# Varying a minibinder against a bacterial Rossmann fold protein

The target is a bacterial Rossmann fold protein of the TIGR00730 family.

Target sequence: MSKIISVFGSARLSEDSVYYKECFSLCDKLAKLGYGIKTGGGGGIMQAANKAAYLNNVESIGINIKLPHEQKLNEYCTKSYLFTDLSLRKQELLKDVQAVIVCAGGYGTLDELFEILTLSQTKLKTMKIILFNKEFFSPLIDFFKNTLLKHNLIDNESLKIFTLCDNEEEVLKYLHL

Starting minibinder, the first baseline: QDDDPDADPNDIVIDLDIPDGDRIARFRIRIKENGVVILRHLNGSPLAEKVVQELFAAIARAQ

In silico complex, binder last:
């Protein structure tokens, strides 16, 4: 198993955001433990994660999609992939990683989250999945419990696929670090 | 040489040296048969916006 962790998160948040700072701090600790970081290769939270890896001289990987007009690669990736197929890109994000950490983000982040939740629920891929920041994710988890589960659209085992963490210590404990 | 674990015989490989202030940023661009492009930073320098533009121009010319 590779010593790589994949990090999903917003492309839009600035360095002043608490979400950016939390992601950087977490990834800095992981990088100091020798973990490489893989992201979607864009700005925001992805840049925070890749910056932590770069500053600690571990692998810093960006898995990007090739865009027809504009392409933004965050400056801290030392290896970047540019895919032409979104499905292949999502597969590469999950390839050879020890865990996935999902930070605050928009629809692109949630798309990536629901991909790994579906793969895990169907047992097509099994991995450690961490939702990082309880305040951000609690409304989503409430929707899972109070709507999806209540209406029998998922089962109790579906809620065990991921772990909700609020701080770096909980993440490290879940990863047995 | 081509000791890259991503290497295949039919890849198009382009090495670029791009001036970035007082230093040279060095990159390897690998274009796979399936259209995937792999960009490696050979000397670990952070990307400047100008460097990114030059890299994408080189990728476009190779396709």

Every structure and effect on binding described here is a computed prediction, not a measurement.

1. What does Asp6→Leu do in a loop near the binder's N-terminus? It gives a poorer predicted binder than the baseline. Asp6 forms a salt bridge with the target's Lys79 and a hydrogen bond to its Tyr81, and a leucine side chain can make neither. The design has no reliable pose on the target, plausibly because those polar links help hold it in place. Asp6 stays.

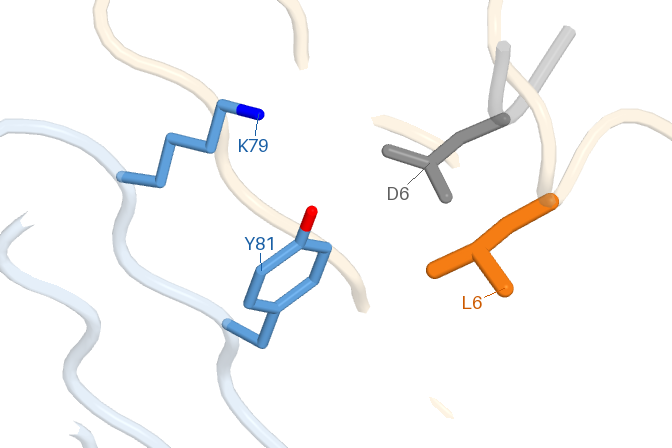
Asp6→Leu beside target Lys79 and Tyr81, with the old side chain in gray, the new one in orange and the target's residues in blue. The close-ups each come from a single predicted structure, whose polar contacts are dashed; some don't hold up in repeat predictions, and the text doesn't count them.

2. How does Val37→Phe fare on the binder's third strand? This design is a poorer predicted binder, and valine is kept. Val37 pairs backbone to backbone with the target's Leu82 and rests against that residue. With phenylalanine, the complex cannot be modelled with confidence. Valine is compact and well suited to a strand, whereas a large ring may hold the paired backbones apart.

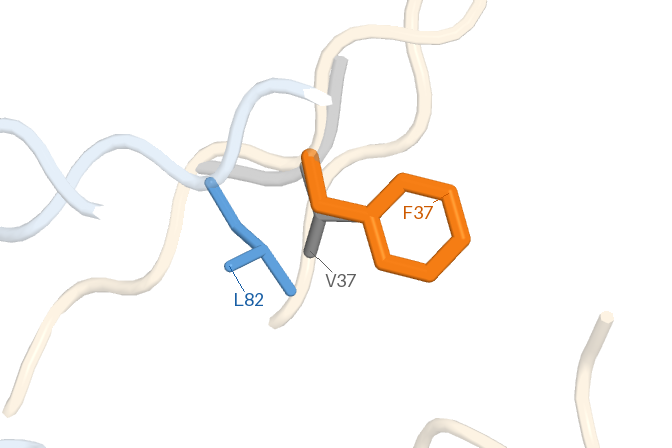
Val37→Phe next to target Leu82.

3. What comes of His41→Leu + Pro46→Gln, in the third strand and the loop after it? The pair makes a poorer predicted binder. In the baseline, His41 lies against target Cys77 and Thr78, hydrogen bonds to the backbone of Cys77 and pairs its own backbone with Thr78, while Pro46 leans on target Tyr54. The new design finds no dependable placement. Either replacement could be responsible, and neither is carried forward.

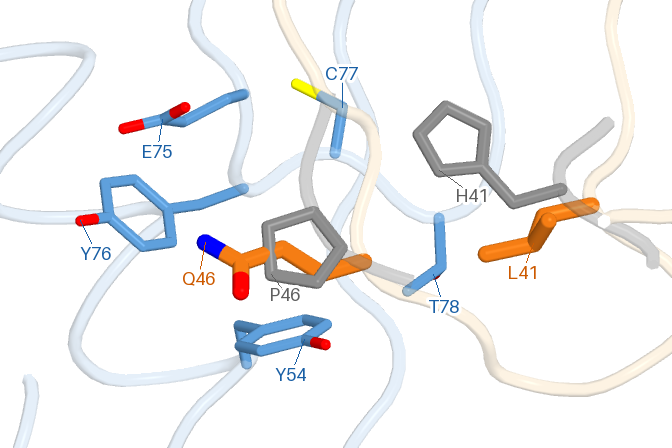
His41→Leu + Pro46→Gln with target Tyr54 and the stretch from Glu75 to Thr78.

4. What is the effect of Leu47→Glu in that same binder loop? The result is a poorer predicted binder, so Leu47 remains. Leucine sits against the target's Leu73 and Glu75 and shares a backbone hydrogen bond with Glu75. The glutamate design's pose is too uncertain to read contacts from. A likely difficulty is that it brings a negative charge next to both a hydrophobic residue and another acid.

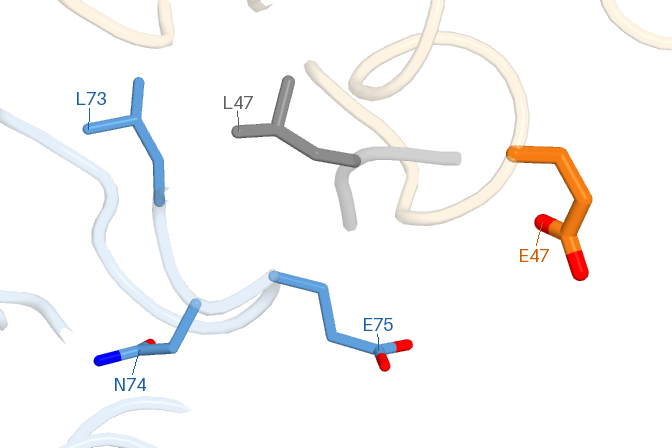
Leu47→Glu, with the variant laid onto the baseline's pose, near target Leu73, Asn74 and Glu75.

5. Where does His41→Thr lead on the third strand? It leads to a better predicted binder, which becomes the baseline. Thr41 keeps the backbone pairing and packing with target Thr78 but gives up histidine's contacts with Cys77. The binder's Leu47 trades its backbone bond and packing with target Glu75 for a backbone bond with Cys77 and packing against Cys77 and Thr78, and binder Gly44 loses its hydrogen bond to target Tyr54. With contacts both gained and lost, the cause is uncertain, though threonine's preference for strands may steady the pairing.

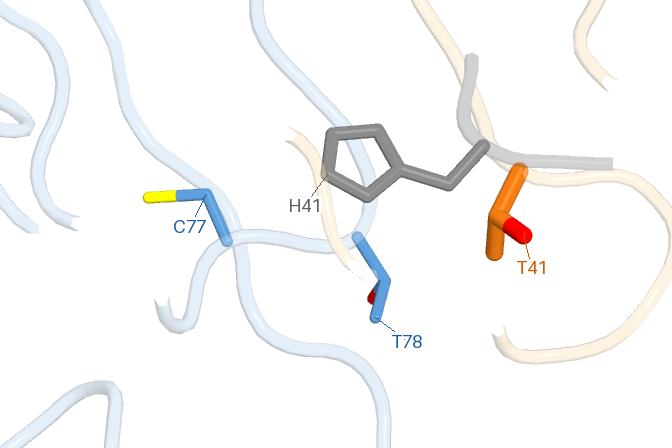
His41→Thr alongside target Cys77 and Thr78.

6. How does the binder's loop respond to Leu47→Val? The design is a comparable predicted binder, and the baseline keeps leucine. Valine retains the backbone bond with target Cys77 and still touches Thr78 and Ser80, but it no longer packs against Leu73, Cys77 or Lys79. Elsewhere in the binder, Gly44 regains its bond to target Tyr54, Pro46 meets target Tyr76, and Glu49 exchanges a salt bridge with target Lys72 for a hydrogen bond to the backbone of Leu73. These gains and losses appear to cancel.

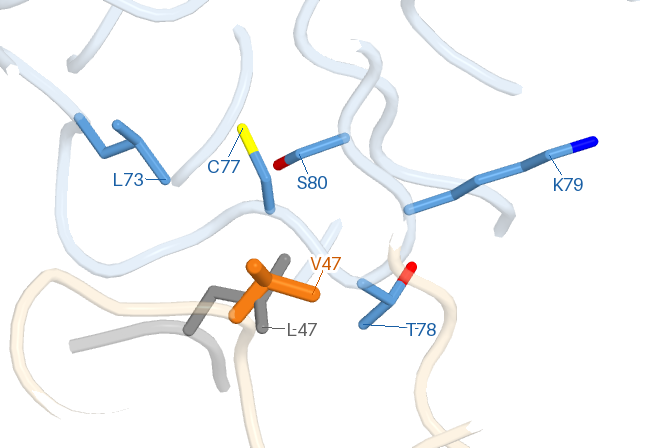
Leu47→Val among target Leu73, Cys77, Thr78, Lys79 and Ser80.

7. What about Pro46→Leu, one position earlier in the loop? This is a far better predicted binder and the new baseline. Proline touches only Tyr54 on the target, whereas leucine reaches Tyr54, Glu75 and Tyr76. The binder's Gly44 recovers its bond to Tyr54, and its Leu47 shifts from target Cys77 and Thr78 back to Glu75, restoring that backbone bond. The longer hydrophobic side chain probably covers the two tyrosines more fully, and removing proline's rigid ring may also let the loop settle.

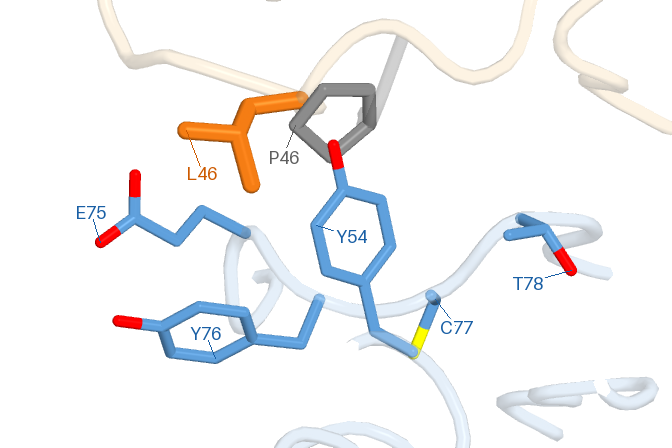
Pro46→Leu with target Tyr54, Glu75, Tyr76, Cys77 and Thr78.

8. What happens with Arg40→Asp on the third strand? A far poorer predicted binder results, and Arg40 stays. Both residues lie against the target's Lys79, so the contacts do not explain the drop. An acid beside a lysine might even look attractive. One possibility is that aspartate, which is generally unfavorable in strands, unsettles the segment that pairs with the target.

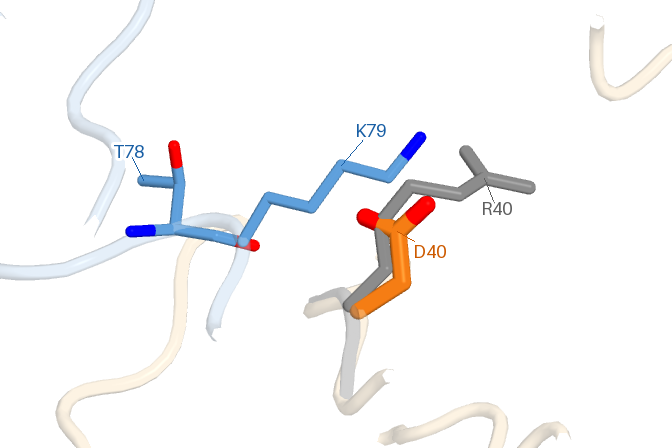
Arg40→Asp across from target Thr78 and Lys79.

9. How does Leu46→Glu play out in the binder's loop? It yields a far poorer predicted binder, leaving the baseline as it is. Leucine spans target Tyr54, Glu75 and Tyr76, but with glutamate no convincing complex emerges. A carboxylate is costly to bury against aromatic rings and may be repelled by Glu75, which suggests that this patch prefers a nonpolar partner.

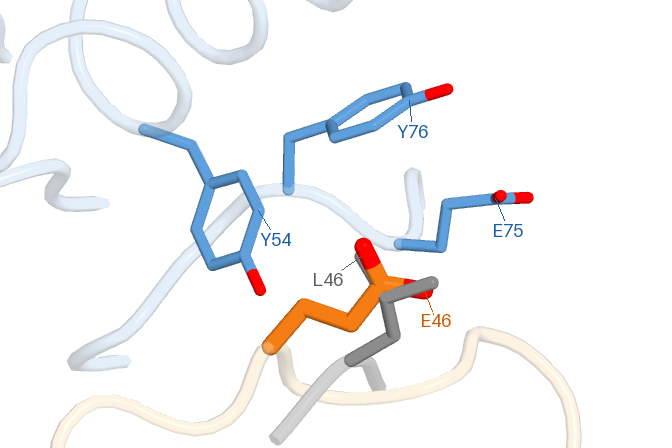
Leu46→Glu beside target Tyr54, Glu75 and Tyr76.

10. What does Asp6→Trp bring to the N-terminal loop? The design is a far poorer predicted binder and is set aside. It adopts a different pose, in which Trp6 lies against target Tyr81, Phe83, Leu88 and Glu92 and hydrogen bonds to Glu92. Aspartate's salt bridge with Lys79 and hydrogen bond to Tyr81 are gone. The ring's new contacts apparently cannot make up for the loss of the original arrangement.

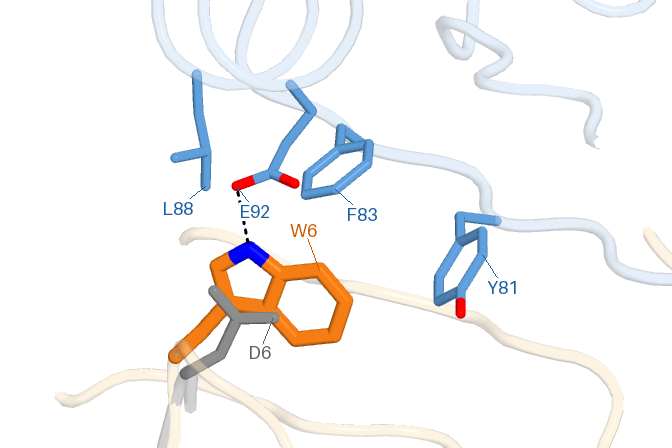
Asp6→Trp, with the baseline binder laid onto the variant's pose, near target Tyr81, Phe83, Leu88 and Glu92.

11. What follows from Val36→Ile + Gly44→Trp, in the third strand and the loop beyond it? Together they make a far poorer predicted binder, and both are dropped. In the baseline, Val36 touches target Phe83 and the backbone of Gly44 hydrogen bonds to target Tyr54. The new design has no trustworthy pose. Tryptophan is the more drastic replacement, since glycine fits tight spaces and unusual backbone angles, but neither change is tested alone.

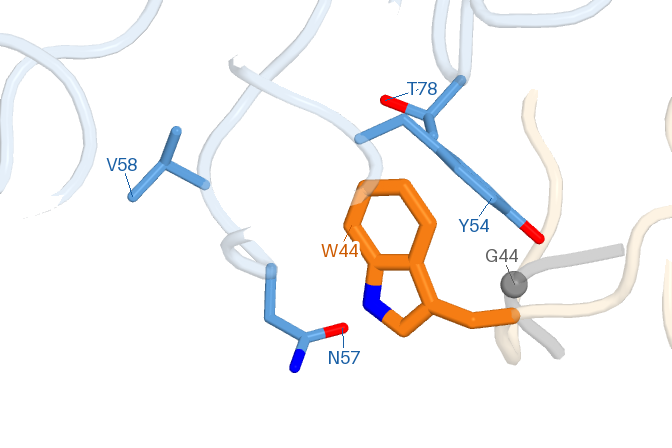
Gly44→Trp near target Tyr54, Asn57, Val58 and Thr78.

12. How does Phe56→Leu fare on the binder's helix? It gives about as good a predicted binder as the baseline, which keeps Phe56. Phenylalanine contacts target Gln71 and Leu82. Leucine reaches only Gln71, while the binder's Gln63 gains a hydrogen bond to target Lys66. Either the ring's contact with Leu82 contributes little or the new bond offsets its loss.

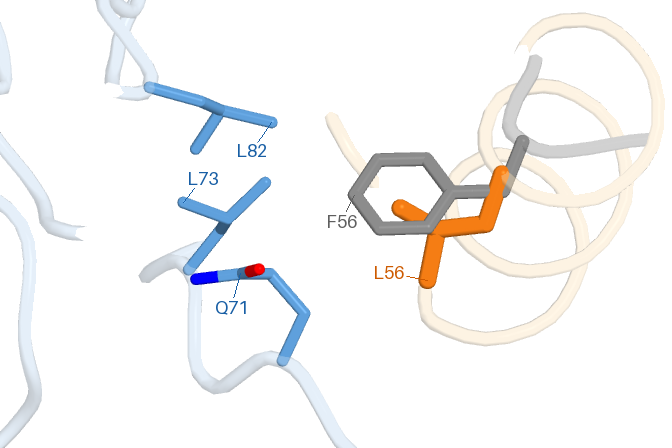
Phe56→Leu with target Gln71, Leu73 and Leu82.

13. What do Phe27→Trp + Val52→Gln do, on the second strand and the helix? They produce a better predicted binder, and both enter the baseline. Phe27 has no consistent contact with the target, whereas the larger Trp27 reaches its Thr78. Gln52 preserves valine's packing against target Leu73 and adds a hydrogen bond to that residue's backbone, something valine's side chain cannot do. The binder's Phe56 also comes to touch Leu73. Each replacement could plausibly help, but their shares cannot be separated.

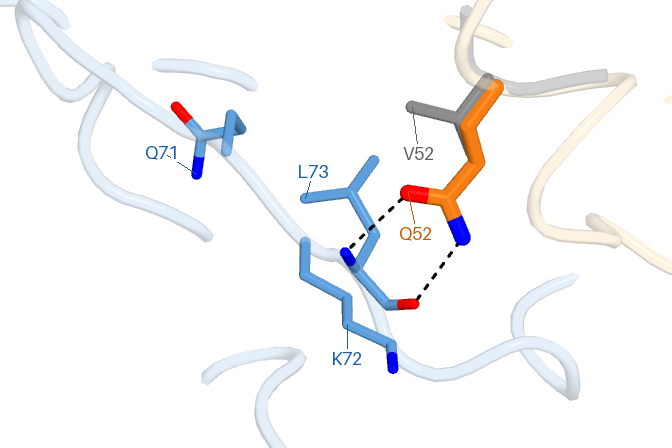
Val52→Gln beside target Gln71, Lys72 and Leu73.

14. What is the outcome of Asp6→Glu in the N-terminal loop? The design is neither a better nor a poorer predicted binder, so Asp6 is retained. Glutamate makes the same salt bridge with target Lys79 and the same hydrogen bond to Tyr81. Set beside leucine and tryptophan, this suggests that the carboxylate matters more than the length of the chain carrying it.

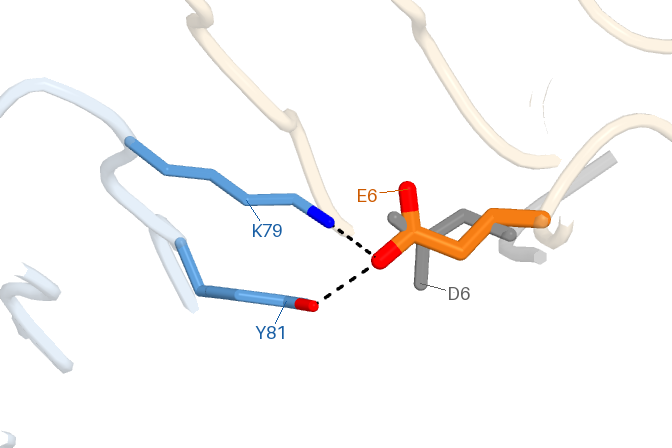
Asp6→Glu next to target Lys79 and Tyr81.

15. What does Ala48→Ser do in the loop before the helix? It leaves a similar predicted binder, and alanine stays. Both residues only graze the target's Glu75. The added hydroxyl gains no hydrogen bond to the target, consistent with a position at the rim of the interface.

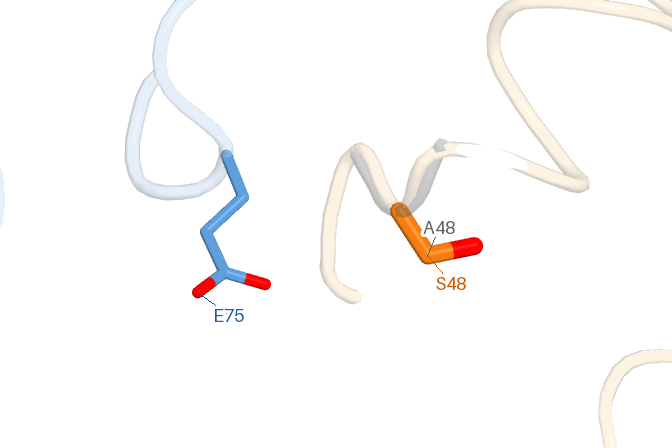
Ala48→Ser near target Glu75.

16. How do Arg40→Gln + Phe56→Thr work out, on the third strand and the helix? As a predicted binder, this design is roughly level with the baseline, and neither replacement is adopted. Gln40 lies against target Lys79 as arginine does. Thr56 touches target His69 in place of Gln71, Leu73 and Leu82, while binder Asp6 and Leu39 gain packing against target Tyr81 and Leu82, respectively. Neither the positive charge nor the ring seems essential, although opposing effects could be hidden in the pair.

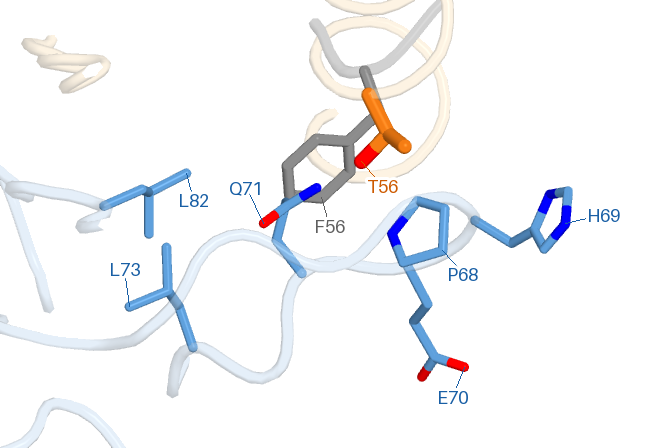
Phe56→Thr with target Pro68, His69, Glu70, Gln71, Leu73 and Leu82.

17. What comes of Arg40→Lys on the third strand? The result is an essentially equivalent predicted binder, and Arg40 is kept. Arginine rests against target Lys79, whereas lysine only brushes Thr78 and Lys79. That looser contact has no evident cost, which fits the idea that aspartate's trouble here has a cause other than packing.

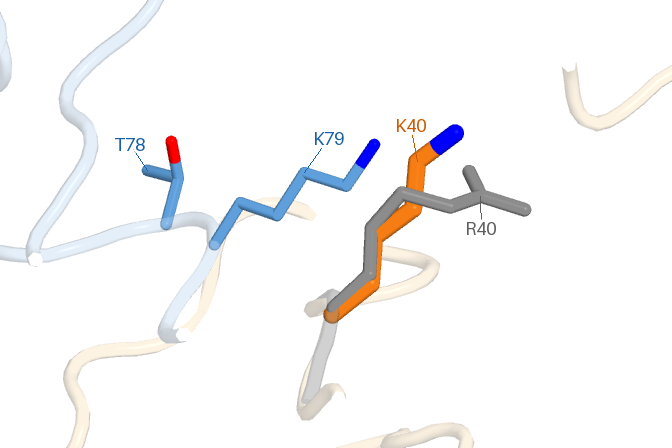
Arg40→Lys across from target Thr78 and Lys79.

The best design overall is design 13, which carries Phe27→Trp + His41→Thr + Pro46→Leu + Val52→Gln. It is a far better predicted binder than the starting design, and its interface is modelled with confidence.

Final sequence: QDDDPDADPNDIVIDLDIPDGDRIARWRIRIKENGVVILRTLNGSLLAEKVQQELFAAIARAQ

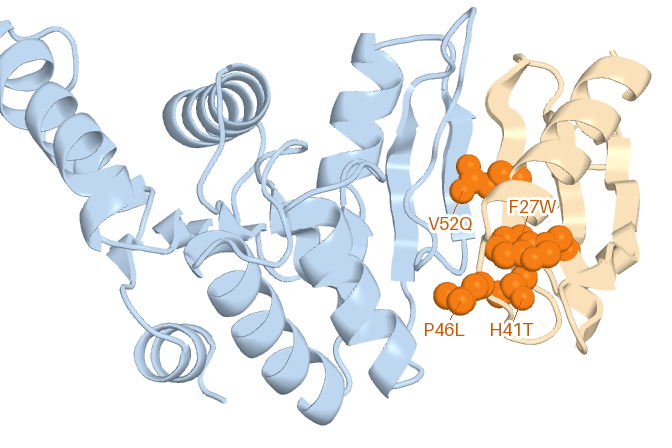
The whole final complex, with the target in pale blue, the binder in pale orange and the side chains that differ from the start as orange spheres.

The predictions favor a binder whose third strand pairs with the target, with backbone hydrogen bonds from binder Val37, Leu39 and Thr41 to target Leu82, Ser80 and Thr78. Alongside them, binder Val36 covers target Phe83, and binder Ile38 covers target Lys79 and Tyr81. Compact, branched residues suit positions 37 and 41. Position 40 accepts arginine or lysine, and also glutamine in the one pair where it appears.

In the binder's following loop, the predictions favor hydrophobic side chains: above all leucine at 46, against target Tyr54 and Tyr76, and leucine or valine at 47. They also favor an acid at binder position 6, facing target Lys79 and Tyr81, and the combination of Trp27 and Gln52, reaching target Thr78 and Leu73. Binder positions 48 and 56 tolerate the replacements tried.

The predictions disfavor glutamate at binder position 46 or 47, aspartate at 40, phenylalanine at 37 and a hydrophobic residue in place of the acid at 6. They also count against the combinations His41→Leu + Pro46→Gln and Val36→Ile + Gly44→Trp.